Tuning a minibinder against an Actinosynnema anti-sigma factor antagonist

Target, the anti-sigma factor antagonist from Actinosynnema: MDGQTGAVTRESDGVLITRITGEVDAASTDPIRAEVLDQLDQATGALVLDLREVVFFGSSGISLLAESYARAQRRGLALAVVADQRAVLRPLQVTGMADSLLIKPTLDEAVEAVRAQARQG

Starting binder: MLSAEQLQFYALLILKEYAKMSAEDNDIDYEKFRKKEKEDLERKKKASGNDDFDVDEAMDEIDEEVKKLR

Predicted complex (target, then binder):
Amino acid sequence: MDGQTGAVTRESDGVLITRITGEVDAASTDPIRAEVLDQLDQATGALVLDLREVVFFGSSGISLLAESYARAQRRGLALAVVADQRAVLRPLQVTGMADSLLIKPTLDEAVEAVRAQARQG
Amino acid sequence: MLSAEQLQFYALLILKEYAKMSAEDNDIDYEKFRKKEKEDLERKKKASGNDDFDVDEAMDEIDEEVKKLR
């Protein structure tokens, strides 16, 4: 059921959390990118991208994260990624993107990481 | 934005990894992932108007590299 692909953002204790679900590919990436970039433009200090419900993450997903990282850097925002599954971690590792990103296996760890980064800045 | 050539490079790295994983785990369907990466390159070519980029040739190059792993 590929109709479950999407991105939904909520706020938890001052941190924006965008949960991405389903398959991140060229067919699905436009609305996902629109949501993520909109949230990066509205964020005041941090954004967490929760990828734990992603079941496919290919080159389009890498492009999305590279763009998100660049936007966060330009805006001075802390950005973290939540991922614990091979479907996301392996693409990030083999492309070298994992070296640039703050990746945590749980939401709580990601939220703490972005709060720690914001306090230093 | 990544160029079609940059996407091809990432697709190559990702598909090599999926090919290795598919050899170790029957639940991984390499052909499904290959099809999605090809569609990604096709959409990128169309969106960028890059008439010089040949998706079939790009996929043949990827297939040749992946074949070396087997």

All structures and binding effects here are predictions from computer-modelled interfaces, not measurements.

1. The first mutation is I14V, in the binder's first helix, where the isoleucine rests against target G58, S59, P91 and T95. The predicted outcome for binding is a decline. Valine keeps only G58, so despite new polar contacts elsewhere, this spot probably needs isoleucine's extra reach.

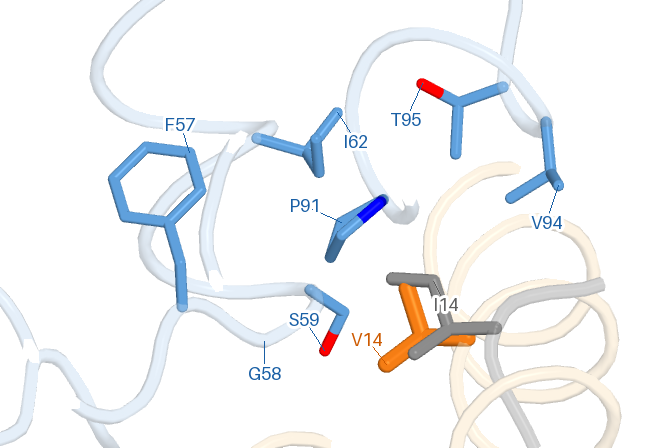
I14V near target G58, S59, P91 and T95, with the old side chain gray, the new one orange and target residues blue. Throughout, dashed lines are the polar contacts of just the one model drawn; a bond that most other predictions lack is treated as absent in the text.

2. This step pairs L2N, in a loop touching target S63, with M21R, in the first helix against target R86 and R90. Binding-wise, the variant is predicted to be badly impaired. It has no reliable docked position. An arginine beside two target arginines may be repelled, though L2N could also contribute.

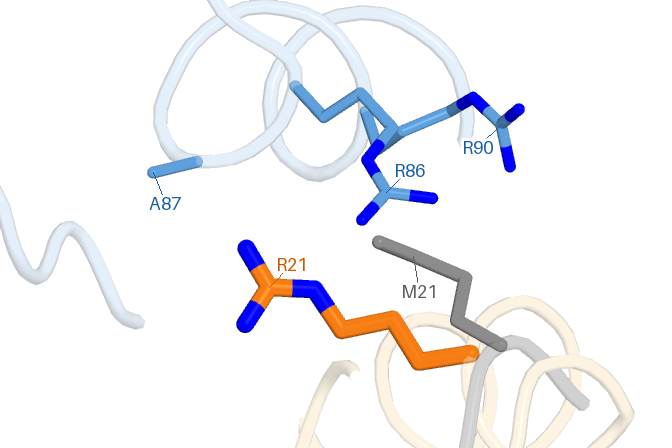
M21R laid onto the earlier pose, with target R86, A87 and R90.

3. Y10N and E17K both alter the first helix, where Y10 lies against target I62 and T95, and E17 forms a salt bridge with target R90 and touches V94. The prediction is a large regression from the best design so far. No convincing complex emerges. Losing the aromatic ring and putting a positive charge by R90 are both plausible causes.

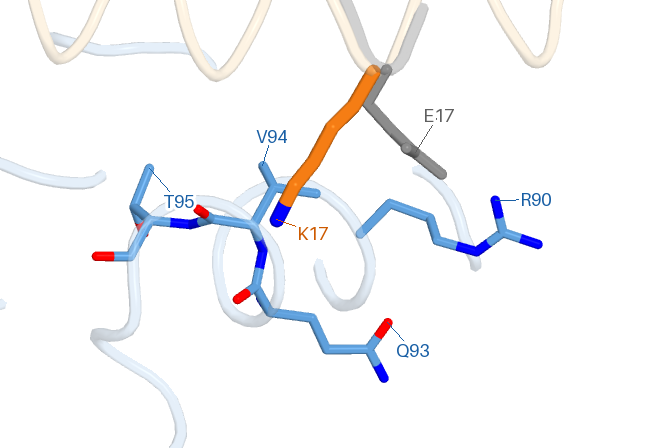
E17K laid onto the earlier pose, with target R90, Q93, V94 and T95.

4. E17L, on its own, replaces that same partner of target R90 and V94. The computed outcome for binding is essentially no change, and it is not kept. Leucine sits against target R90, P91 and V94, so nonpolar contact may make up for the lost salt bridge.

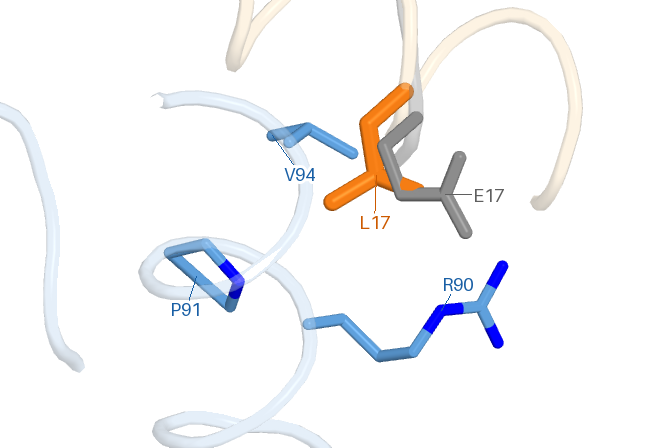
E17L with target R90, P91 and V94.

5. Now E17L comes with K36L in the second helix, where the lysine pairs with target E23 and D25 and leans on F56. Binding-wise, this variant is modelled as severely impaired. Its placement is uncertain. Since E17L alone is tolerated, suspicion falls on K36L, which takes a positive charge away from two target acids.

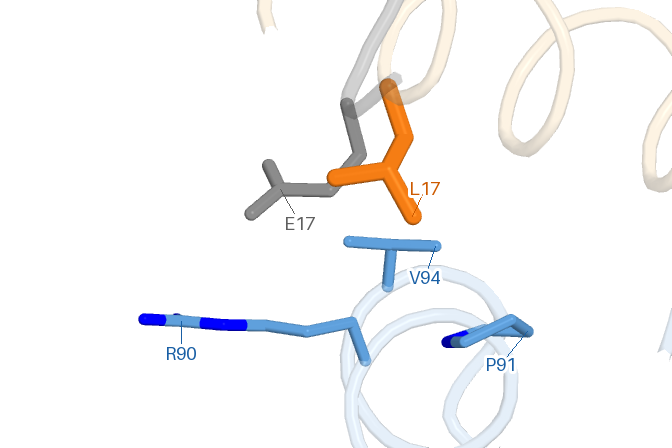
E17L with target R90, P91 and V94.

6. The binder gets D25E, in the loop salt-bridged to target R86, and K32H, in the second helix salt-bridged to target E23. Predicted binding is level with the best design so far, so neither stays. Glutamate retains the R86 bridge and histidine hydrogen-bonds to E23, which probably preserves enough of both interactions.

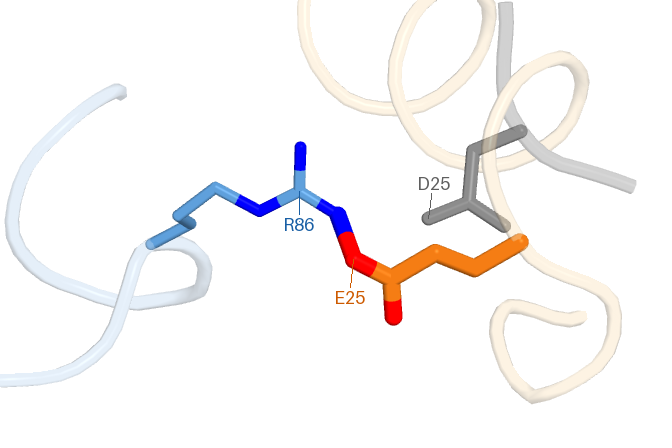
Binder D25E with target R86.

7. E17D shortens the acid facing target R90 and V94, while D40N changes a second-helix residue that hydrogen-bonds to target S60 and the A26 backbone. The predicted outcome is a large improvement, and both carry forward. D17 keeps both partners, N40 hydrogen-bonds to target S59 and touches S60, and binder R43 gains a salt bridge to target D30. Removing a negative charge near target D25 may help, but neither mutation is tested alone.

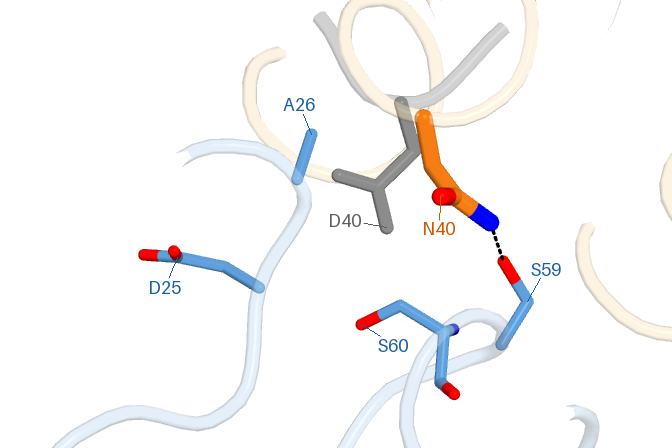
D40N with target D25, A26, S59 and S60.

8. F33A trims a second-helix ring that lies against target F56. Binding-wise, the variant is predicted to be improved, and it becomes the best design so far. Alanine still touches F56, while binder Y18 now reaches F56 and binder E37 meets target G58. The smaller side chain may let its neighbours settle closer.

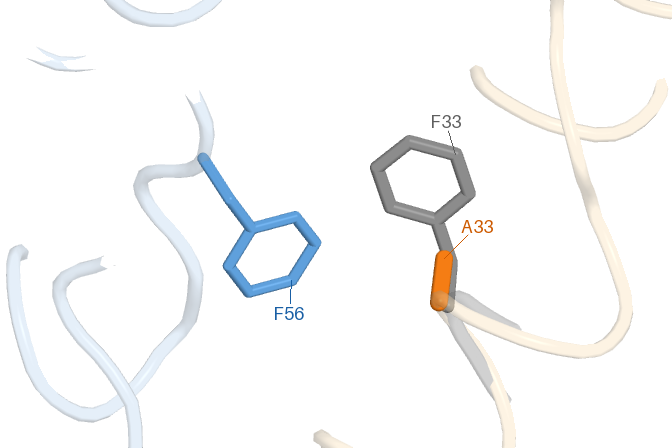
F33A with target F56.

9. K36M and E37T change adjacent second-helix residues. K36 bridges to target E23 and D25, and E37 hydrogen-bonds to the backbone and side chain of target S59. The model gives a steep regression from the best design so far. It cannot place the binder with confidence. Losing either set of polar contacts could be responsible.

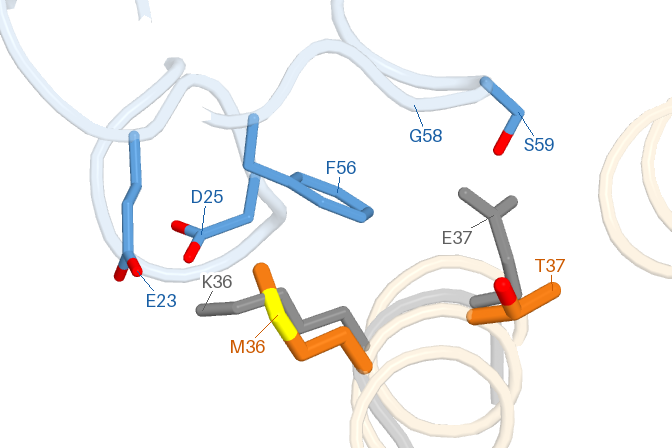
K36M and E37T laid onto the earlier pose, with target E23, D25, F56, G58 and S59.

10. In the first helix, D17W replaces the partner of target R90 and V94, and Y18V replaces a ring touching target F56. The expected outcome for binding is a large decline. Tryptophan lies against target R86 and R90, valine finds no lasting partner, and binder M21 and I28 lose their contacts with those arginines. The bulky ring may displace them, though Y18V could matter too.

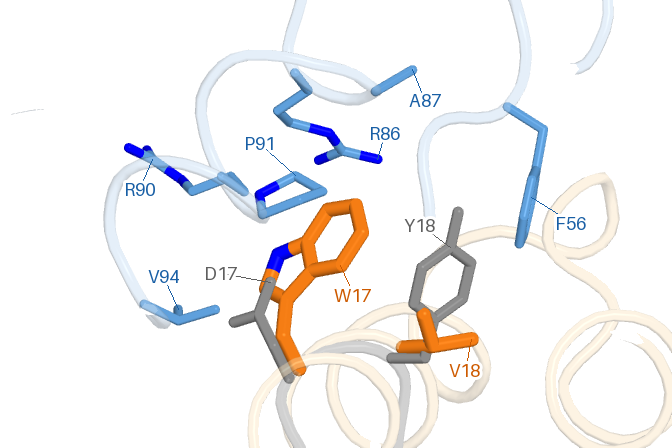
D17W and Y18V with target F56, R86, A87, R90, P91 and V94.

11. In the second helix, A33D changes the residue against target F56, and E39W one that only grazes target A26. Binding-wise, the prediction is heavy impairment. D33 still meets F56 and W39 covers target A26 and A27, but binder I14, Y18 and M21 each lose a contact. A charge against the F56 ring is probably costly, although tryptophan could also shift the fit.

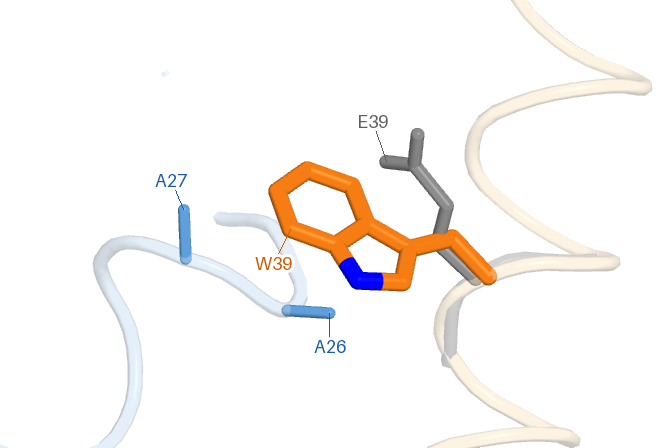
E39W with target A26 and A27.

12. R43K swaps a second-helix arginine that touches target A26 and T29 and pairs with D30. In the model it ties with the best design so far, and is not adopted. Lysine keeps the D30 bridge and hydrogen-bonds to the A26 backbone, suggesting that either positive side chain serves.

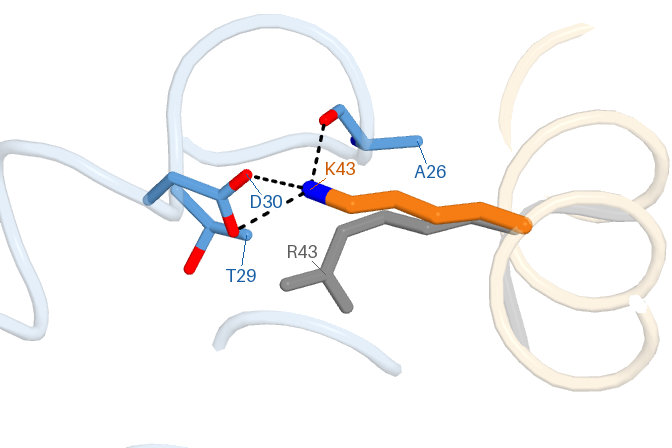
R43K with target A26, T29 and D30.

13. E37Y replaces the glutamate that sits against target G58 and hydrogen-bonds to S59. The predicted outcome is a sharp decline in binding. No trustworthy arrangement is found. A large ring probably cannot fit here or reproduce the acid's hold on the backbone at the start of a target helix.

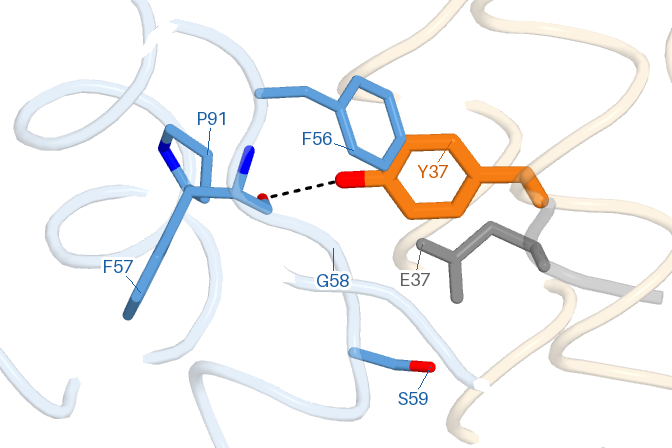
E37Y with target F56, F57, G58, S59 and P91.

14. D17Y and Y18L revisit the binder residues facing target R90 and V94, and target F56, respectively. Binding-wise, the variant is computed to be impaired. Tyrosine touches R90 and V94 without a salt bridge, leucine makes no stable contact, and binder M21 and I28 again lose the target arginines. This echoes step 10, with the same doubt over which mutation is responsible.

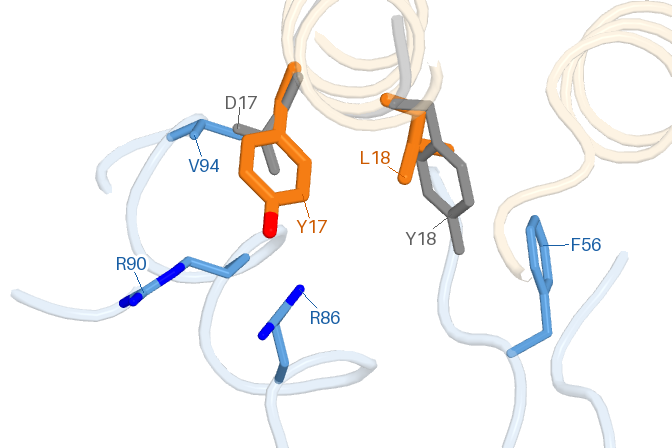
D17Y and Y18L with target F56, R86, R90 and V94.

15. K32Y replaces the lysine paired with target E23. The prediction shows no real change from the best design so far, and K32 stays. Tyrosine lies against E23 and hydrogen-bonds to it, so a charge seems optional here. Binder Y18 also loses target F56, hinting that this contact alone does not explain steps 10 and 14.

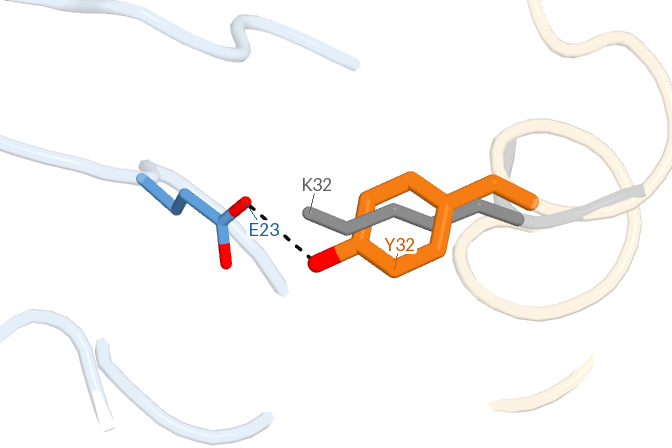
K32Y with target E23.

16. E39D shortens the acid that just brushes target A26. The modelled outcome for binding is about the same, so it is dropped. Aspartate is equally peripheral, which likely explains the lack of effect.

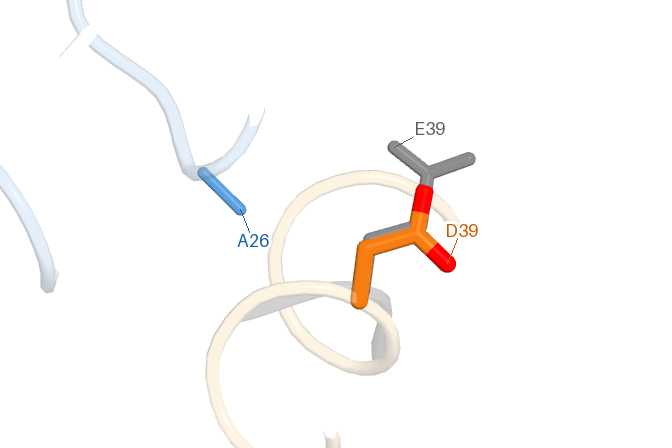
E39D with target A26.

17. K32R is another swap at the binder's salt bridge to target E23. Binding-wise, the variant is predicted to be unchanged, and it is set aside. Arginine makes the same bridge, in keeping with a position that seems to accept various hydrogen-bond donors.

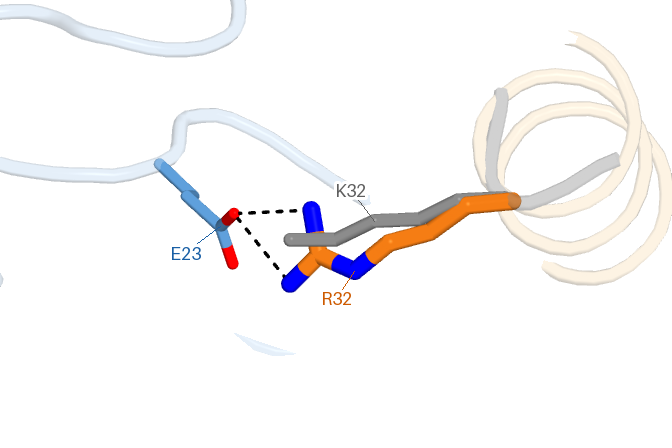
K32R with target E23.

18. E37D shortens the acid contacting target G58 and S59, and E39L changes the residue skimming target A26. The computed result is a regression from the best design so far. D37 keeps the S59 hydrogen bonds but loses G58, while L39 remains marginal. The shorter reach at 37 is the likelier cause, though it is not isolated.

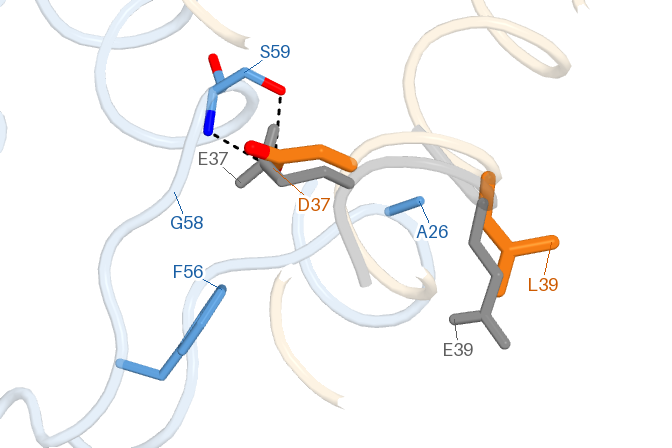
E37D and E39L with target A26, F56, G58 and S59.

19. L2T alters the loop residue against target S63, and M21Q the first-helix residue against target R90. The predicted outcome for binding is no appreciable change, and neither is kept. Threonine hydrogen-bonds to S63, while glutamine hydrogen-bonds to target R86 and still touches R90. Neutral polar residues appear acceptable, which makes M21R's charge the stronger suspect in step 2.

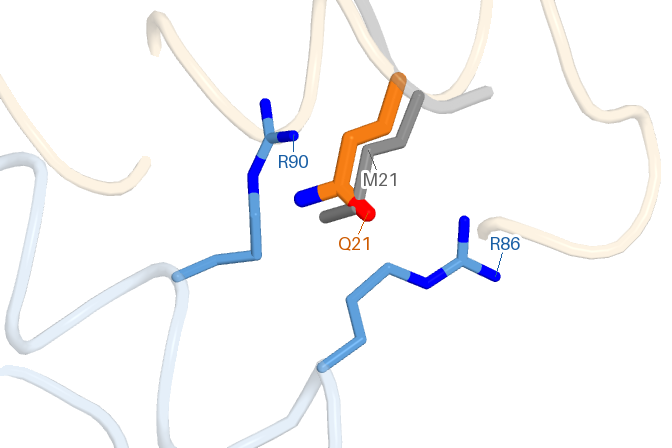
M21Q with target R86 and R90.

The best design overall comes from step 8 and carries E17D, F33A and D40N. It has a confidently modelled interface and is predicted to bind far better than the starting binder.

Final sequence: MLSAEQLQFYALLILKDYAKMSAEDNDIDYEKARKKEKENLERKKKASGNDDFDVDEAMDEIDEEVKKLR

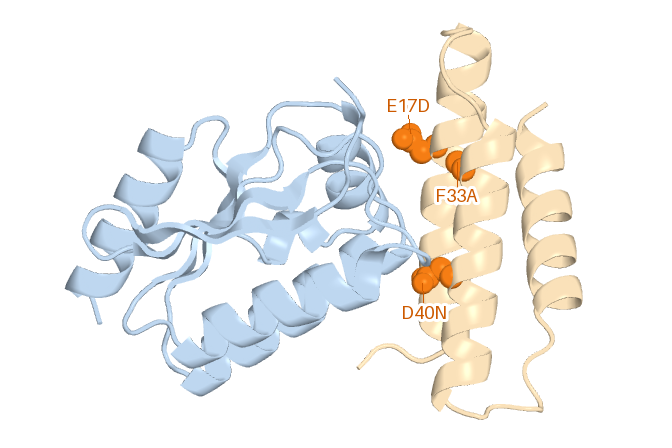
The final complex, with the target pale blue, the binder pale orange and side chains that differ from the start as orange spheres.

For this target, the predictions favor a nonpolar centre flanked by matched charges. In the binder's first helix, I14 should keep its reach across target G58, S59, P91 and T95. Y10, against target I62 and T95, is worth retaining, though it is only changed as part of a pair. Target R86 and R90 suit acids at binder positions 25 and 17, with leucine tolerated at 17 in the starting design, and a neutral residue at 21.

In the second helix, the predictions favor K36 for target E23 and D25, a full-length glutamate at 37 for target G58 and S59, and a small alanine at 33 against target F56. N40 beside target S59 and S60 is favored in combination with D17. Position 43 takes arginine or lysine for target D30, and position 32 accepts several donors to target E23.

The clearest things to avoid are valine at 14, tyrosine at 37 and loss of the charge at 36. Paired mutations also argue, less directly, against positive charges at 17 or 21, an aromatic at 17 combined with loss of Y18, and aspartate at 33 combined with tryptophan at 39.